# Side-chain swaps in a nanobody against a DUF559 domain-containing protein

The target is a DUF559 domain-containing protein from Flavobacteriia.

Target sequence: MWKGAPASNFGLARQLRVRLTAAELLMWDKLKNKQFKGYKFRRQHPIHKFIVDFYCHELKLIIEIDGKYHDAEEQQIEDFKRSELLQFQGLHEIRFNNEEIINDIDLVLKKLTGLINSLPQP

Starting nanobody, numbered sequentially along its chain: EVQLVESGGGLVQPGRSLTLSCAASGFTVRDNFMGWYRQAPGKQRELVAAIFGRATAYADSVKGRFTISRDNAKNSIYLQMNSLRPEDTALYYCAARISEGIIVLMYWGQGTQVTVSS

Predicted structure:
Amino acid sequence: MWKGAPASNFGLARQLRVRLTAAELLMWDKLKNKQFKGYKFRRQHPIHKFIVDFYCHELKLIIEIDGKYHDAEEQQIEDFKRSELLQFQGLHEIRFNNEEIINDIDLVLKKLTGLINSLPQP
Amino acid sequence: EVQLVESGGGLVQPGRSLTLSCAASGFTVRDNFMGWYRQAPGKQRELVAAIFGRATAYADSVKGRFTISRDNAKNSIYLQMNSLRPEDTALYYCAARISEGIIVLMYWGQGTQVTVSS
Repeated sequence: MWKGAPASNFGLARQLRVRLTAAELLMWDKLKNKQFKGYKFRRQHPIHKFIVDFYCHELKLIIEIDGKYHDAEEQQIEDFKRSELLQFQGLHEIRFNNEEIINDIDLVLKKLTGLINSLPQP
Repeated sequence: EVQLVESGGGLVQPGRSLTLSCAASGFTVRDNFMGWYRQAPGKQRELVAAIFGRATAYADSVKGRFTISRDNAKNSIYLQMNSLRPEDTALYYCAARISEGIIVLMYWGQGTQVTVSS
């Protein structure tokens, strides 16, 4: 059943999608072409039945951008299943929210550097 | 530092009930995703039940029979298993999905065996 005020609801949803897309593009702009410490990142990479936002095979590292406007209960449970699968594959999972990336990408990259420095070396 | 210790498994007859417990240390169950997985011999590990905040989820095969719950004061989760069937026979694991800063980690207990047999 359709609720009133549909134009304002569509406008808000479109604005939230644009911000999420902007965060993805900003992060990719910093990761592409091996420019982040020489690592090759791929975007929208399939792992089994999931598609992850960014993946680096050398580091076995997955970077996800969380959209806070989609914290539905079903999504949270799917994230649990997803994290179990990623760990089973030997993958390191990290998450940034949309606002961290848009508001302070330099801090995001600093946190990412700190994580990479803490990963086990062969 | 993070530990998950399961208990309450055993041998039971079909149709009976059993309660599993998982005591957590090194983190707070209130603030993290918690769940029960099971693995039968020769099968893939599967999520049975999960809890986070007020949200719960169950595998279709256990809906209406199993109930996950949390006791924040005891820092523990439970799985109430009613109307048990032979196909519920498995090693049951407690699991936690913990965010430590930007890092997401999964922790596992050692498992507690549930065997449903006549």

All structures and binding effects described here are computed rather than measured, and may be mistaken.

## Trial 1: S99Q

With the CDR3 swap S99Q, predicted affinity rises. The binder's S99 has no stable contact with the target, whereas glutamine forms a hydrogen bond to the backbone of target R95. Its greater length probably brings a polar group within reach of that strand. This variant becomes the working design.

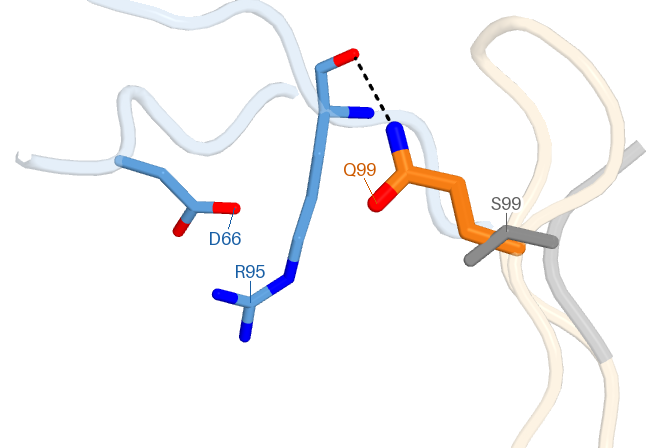
S99Q beside target D66 and R95, with the old side chain in gray, the new one in orange and target residues in blue. Each close-up shows one of several predicted models, with close polar atoms joined by dashes; the discussion ignores those that don't recur across predictions.

## Trial 2: R97T/Q99D

Predicted affinity falls sharply with R97T/Q99D, both in CDR3. In the working design, R97 lies against target D79, F80 and S83, hydrogen-bonds to S83 and forms a salt bridge with E93, while binder Q99 bonds to the target backbone. The variant cannot be placed reliably. Removing a positive charge and adding a negative one near acidic target residues is a plausible cause, but neither swap is isolated, and neither is kept.

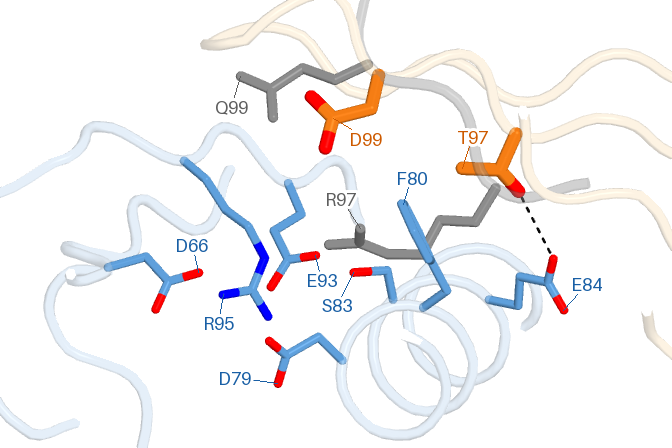
R97T/Q99D with target residues including D79, F80, S83, E93 and R95.

## Trial 3: M106V

M106V, in CDR3, greatly reduces predicted binding. The methionine rests against F80, S83, E84 and Q87 on a target helix, and its backbone hydrogen-bonds to Q87. No dependable model of the complex emerges with valine, whose short, branched side chain may be unable to cover the same surface. The working design keeps M106.

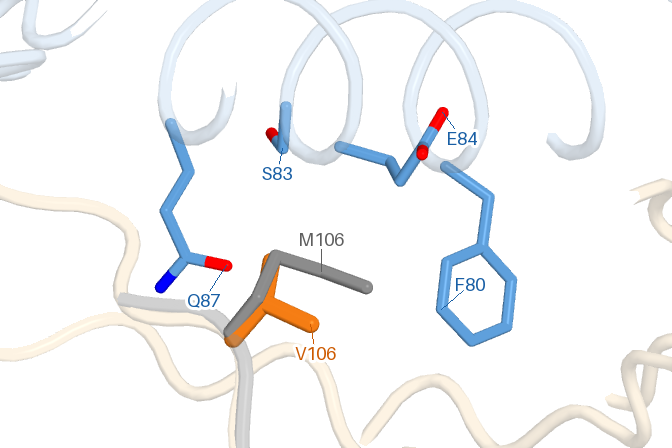
M106V laid onto the working design's pose, with target F80, S83, E84 and Q87.

## Trial 4: M106K

At the same position, M106K lowers predicted affinity steeply and is discarded. Lysine approaches methionine in length and flexibility, yet the binding orientation is again uncertain. A likely cost is the partial burial of a charge beside target F80. Taken with valine, this suggests that the site needs both reach and nonpolar character.

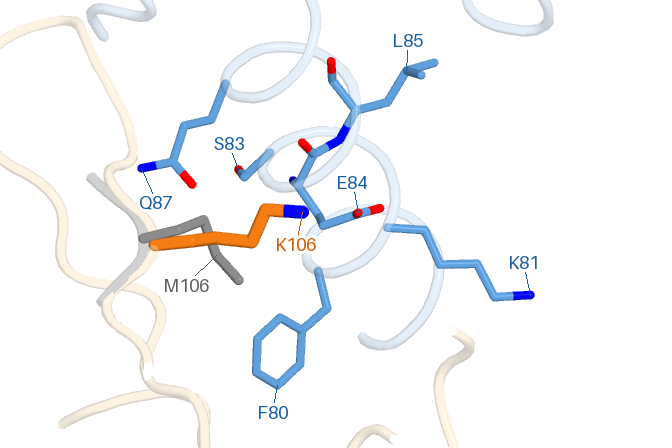
M106K superimposed on the working design's pose, with target residues including F80, K81, E84 and Q87.

## Trial 5: A50L

Predicted binding is much reduced by the CDR2 swap A50L, so alanine stays. The binder's A50 touches target F80, and the leucine variant has no trustworthy placement. Leucine may fit poorly here while the binder's bulky F33 also lies against F80, although that need not exclude a larger residue in other surroundings.

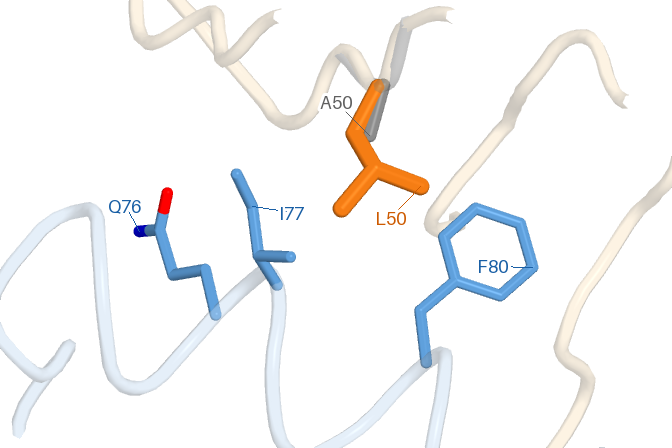
A50L overlaid on the working design's pose, with target Q76, I77 and F80.

## Trial 6: F33T/A57D

Combining F33T in CDR1 with A57D in CDR2 produces a large rise in predicted affinity. Binder F33 contacts target Q76 and F80, whereas the smaller threonine contacts I77 and F80. At position 57, aspartate preserves alanine's contact with target I77 and adds a salt bridge to K81, despite the nearby negative charge of target E78.

Elsewhere, binder F52 gains contact with target E73, and binder Q99 loses its hydrogen bond to R95. Relief of crowding and the new charge pair could both contribute, but their shares cannot be separated. Both swaps join S99Q in the working design.

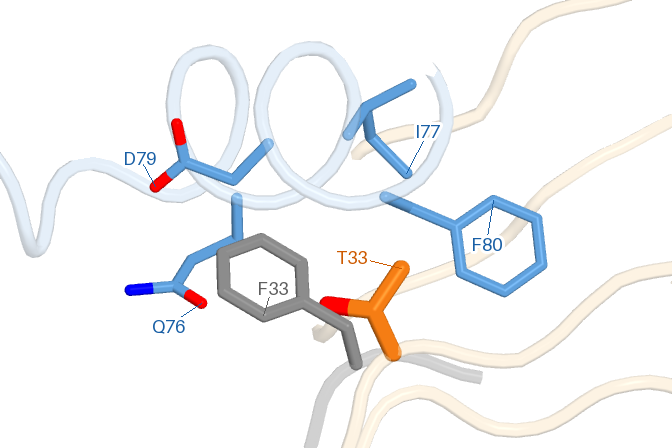
F33T with target Q76, I77, D79 and F80.

## Trial 7: L105T

L105T leaves predicted binding essentially unchanged. This CDR3 leucine makes no persistent contact with the target, and threonine only grazes target Q87. The side chain seems to matter little to the interface, even though it adjoins the sensitive M106. The swap is not carried forward.

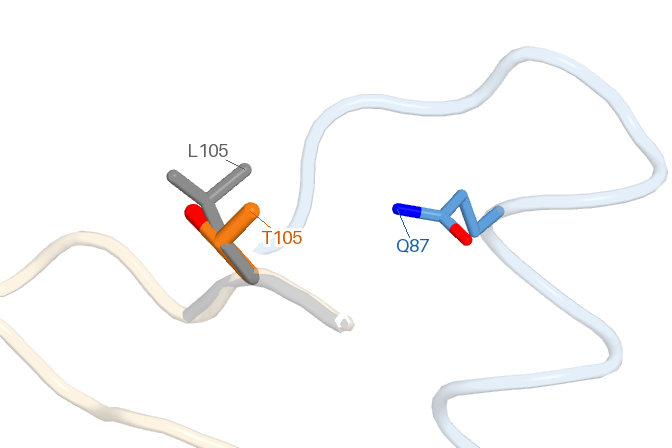
L105T with target Q87.

## Trial 8: G35E/V104L

A large fall in predicted affinity follows G35E/V104L, and the pair is dropped. G35, in CDR1, just brushes target F80. V104, in CDR3, lies against target E93 and R95 and shares a backbone hydrogen bond with E93. The variant's position on the target is unresolved. Forcing a charged side chain into the space beside F80 could be responsible, though the leucine may also contribute.

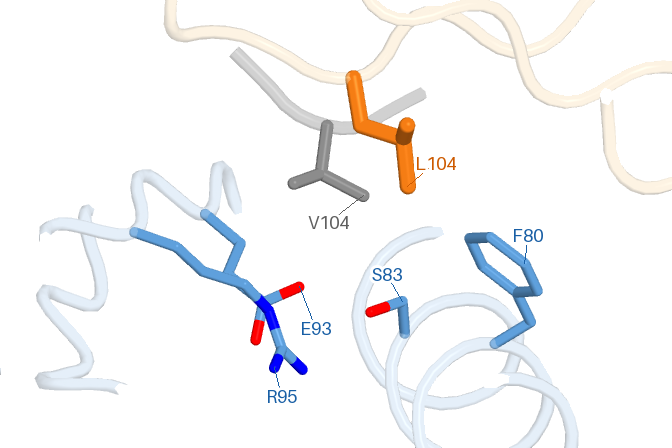
V104L with target F80, S83, E93 and R95.

## Trial 9: I102P

Predicted affinity holds about level with I102P in CDR3. Isoleucine contacts target I94, F96 and K111, while proline contacts F96 and L115. The backbone hydrogen bond with target R95 survives, consistent with the binder supplying the carbonyl, since proline has no amide hydrogen to donate. One nonpolar contact surface apparently substitutes for another, and I102 is retained.

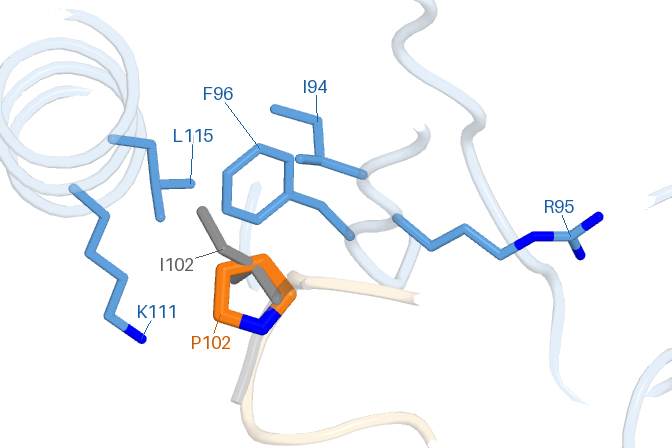
I102P with target I94, R95, F96, K111 and L115.

## Trial 10: T33L/I102L

Under T33L/I102L, predicted binding is reduced. Binder L33 adds target Q76 to threonine's contacts with I77 and F80. Binder L102 exchanges target I94 for L115 while keeping F96, K111 and the backbone bond to R95. These contacts do not explain the decline. Renewed bulk at position 33 is one possibility, but it is not tested alone. The working design takes neither swap.

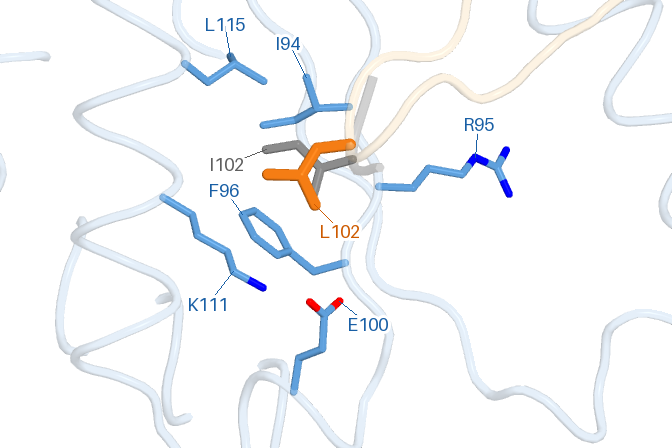
I102L with target residues including I94, R95, F96, K111 and L115.

## Trial 11: F52L

The CDR2 swap F52L makes little difference to predicted affinity. Leucine meets target E73 and Q76 as phenylalanine does, although binder A50 loses contact with target I77. An aromatic ring therefore appears dispensable against these polar side chains. F52 remains in the working design.

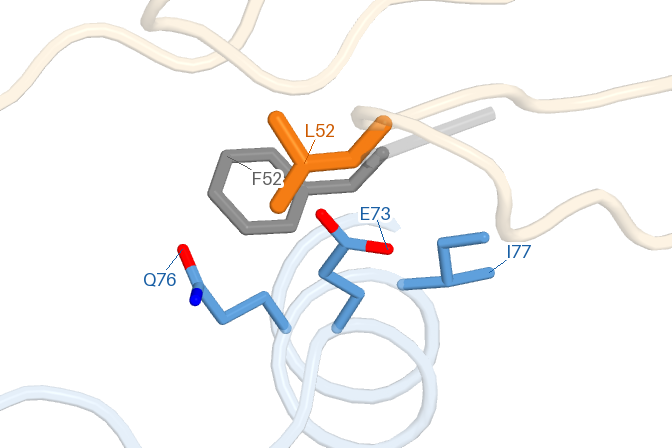
F52L with target E73, Q76 and I77.

## Trial 12: R54Y

With R54Y, also in CDR2, predicted binding is about the same. Both residues hydrogen-bond to target E73 through their backbone, which may explain why the side chain can change so much. Binder A55 gains its own backbone bond to E73 without evident benefit, and the swap is set aside.

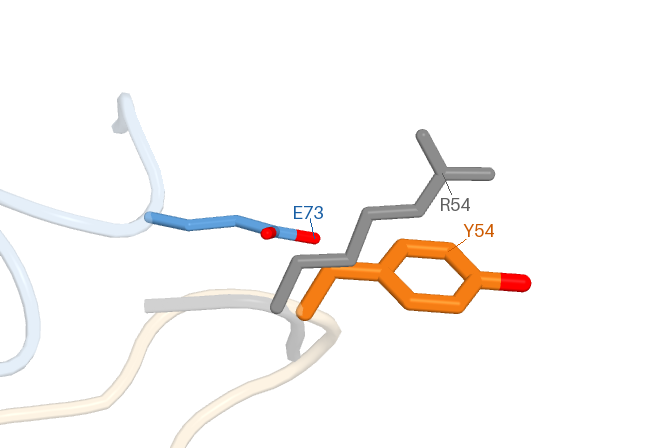
R54Y with target E73.

## Trial 13: G53S/R97W

G53S/R97W, spanning CDR2 and CDR3, lowers predicted affinity substantially. Serine turns glycine's marginal contact with target E73 into closer packing and a hydrogen bond, while binder A55 loses contact with target E74. Tryptophan lies against target F80 and R95 and still hydrogen-bonds to S83, but lacks arginine's contact with D79 and salt bridge to E93.

Loss of that charge pair would fit both this trial and R97T/Q99D, although each includes another swap. The working design keeps G53 and R97.

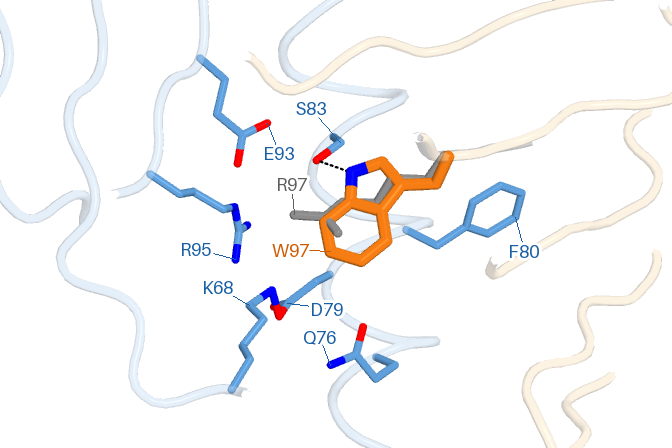
R97W with target residues including D79, F80, S83, E93 and R95.

## Trial 14: R54H

Predicted affinity scarcely moves with R54H. As with tyrosine, the backbone bond to target E73 persists and binder A55 gains another. The similar behavior of arginine, tyrosine and histidine suggests that this position acts mainly through its backbone. Histidine is not adopted.

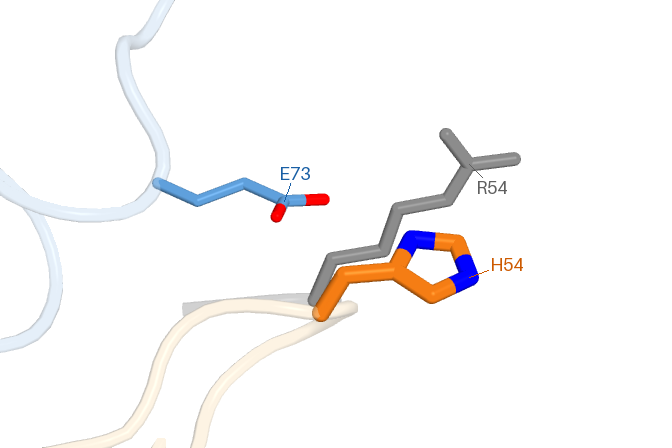
R54H with target E73.

## Trial 15: A95L

At the base of CDR3, A95L has no appreciable effect on predicted binding. Either side chain touches target F80. In the binder's framework, R45 gains contact with target F88, while W108 loses its hydrogen bond to target Q87. The extra bulk seems to be absorbed through offsetting adjustments, and alanine stays.

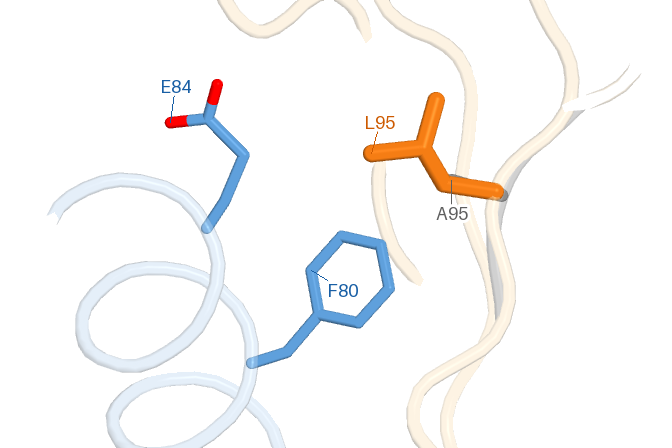
A95L with target F80 and E84.

## Trial 16: T33S/A50F

T33S/A50F leaves predicted affinity roughly where it is. Binder S33 keeps target F80 but gives up I77, while F50 adds target Q76 to alanine's contacts with I77 and F80. Binder F52 and R54 lose their interactions with target E73, and A55 loses its contact with E74.

The contrast with A50L suggests that positions 33 and 50 share space, so that a large residue at 50 may fit when 33 is small. The backgrounds also differ at position 57, leaving this unproven. Neither swap is kept.

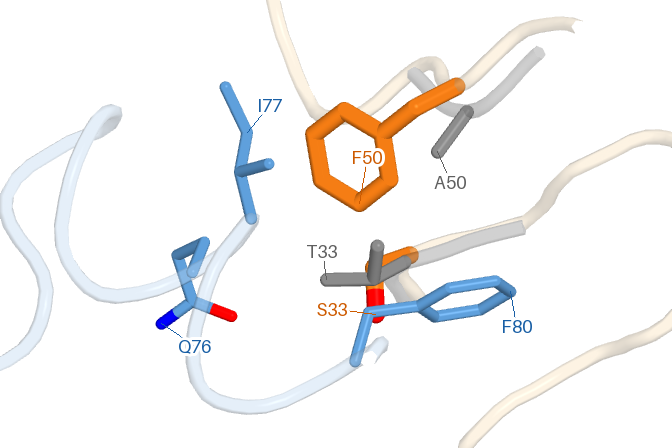
T33S/A50F with target Q76, I77 and F80.

## Trial 17: F52S/R54Y

Predicted binding is effectively unchanged by the CDR2 pair F52S/R54Y. Serine replaces phenylalanine's packing against target E73 and Q76 with a hydrogen bond to Q76 and contact with I77. Binder Y54 keeps the backbone bond to E73, and A55 again adds one. Polar interactions may compensate for the missing ring, but the working design stays as it is.

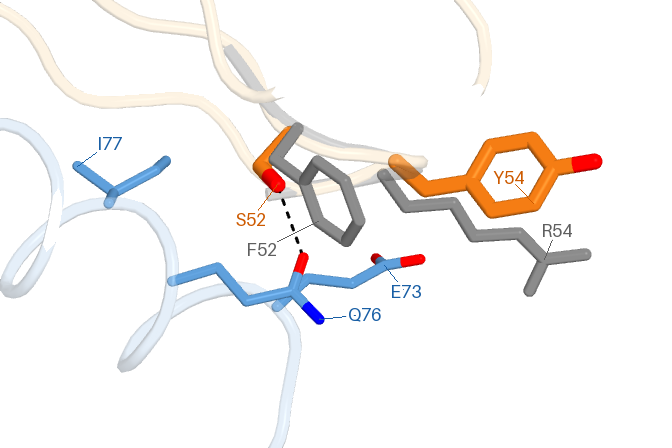
F52S/R54Y with target E73, Q76 and I77.

## Trial 18: T33V/V104I

For T33V/V104I, predicted affinity is about equal to that of the working design. Valine, close to threonine in shape, keeps target I77 and F80 and adds Q76, so the hydroxyl at position 33 appears unnecessary. Binder I104 preserves the contacts with target E93 and R95, including the backbone bond to E93. Like the valine it replaces, isoleucine is β-branched, which generally suits a strand conformation. The pair is not carried forward.

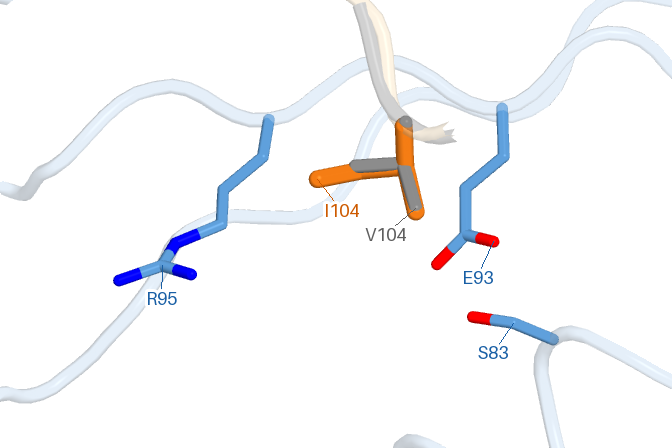
V104I with target S83, E93 and R95.

## The resulting design: F33T/A57D/S99Q

The best design overall is the one from trial 6, whose predicted binding is greatly improved over the start and whose interface is modelled with confidence.

Final sequence: EVQLVESGGGLVQPGRSLTLSCAASGFTVRDNTMGWYRQAPGKQRELVAAIFGRATDYADSVKGRFTISRDNAKNSIYLQMNSLRPEDTALYYCAARIQEGIIVLMYWGQGTQVTVSS

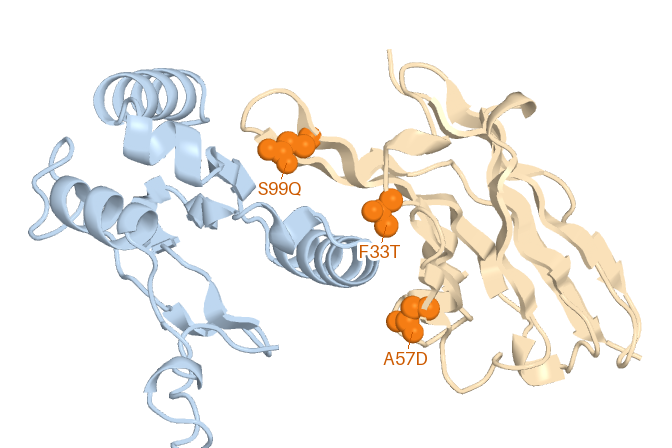
The whole final complex, with the target in pale blue, the binder in pale orange and the side chains changed by F33T/A57D/S99Q as orange spheres.

## What the predictions favor

The predictions favor a binder that surrounds F80 on the target helix and pairs with the strand carrying E93 and R95. Binder T33, Y37, L47, A50, A95, R97 and M106 enclose F80. Methionine is strongly preferred at 106 over valine or lysine. Paired swaps point to a small residue at 33, such as threonine, serine or valine, and to arginine at 97. Along the strand, binder positions 102 and 104 supply backbone hydrogen bonds and nonpolar packing, with isoleucine or proline accepted at 102 and valine or isoleucine at 104.

Complementary charges border this core: binder D57 pairs with target K81, R97 with E93, and R45 with E84. Binder positions 52, 54, 95 and 105 tolerate the swaps tried but gain nothing from them. Glutamine at 99 improves predicted binding in the starting background, although its hydrogen bond is absent from the final model.

The predictions argue against shortening or charging M106 and, less directly, against replacing R97, combining G35E with V104L, or placing bulky residues at both 33 and 50. They favor a close, uncrowded fit around target F80, with the surrounding salt bridges intact.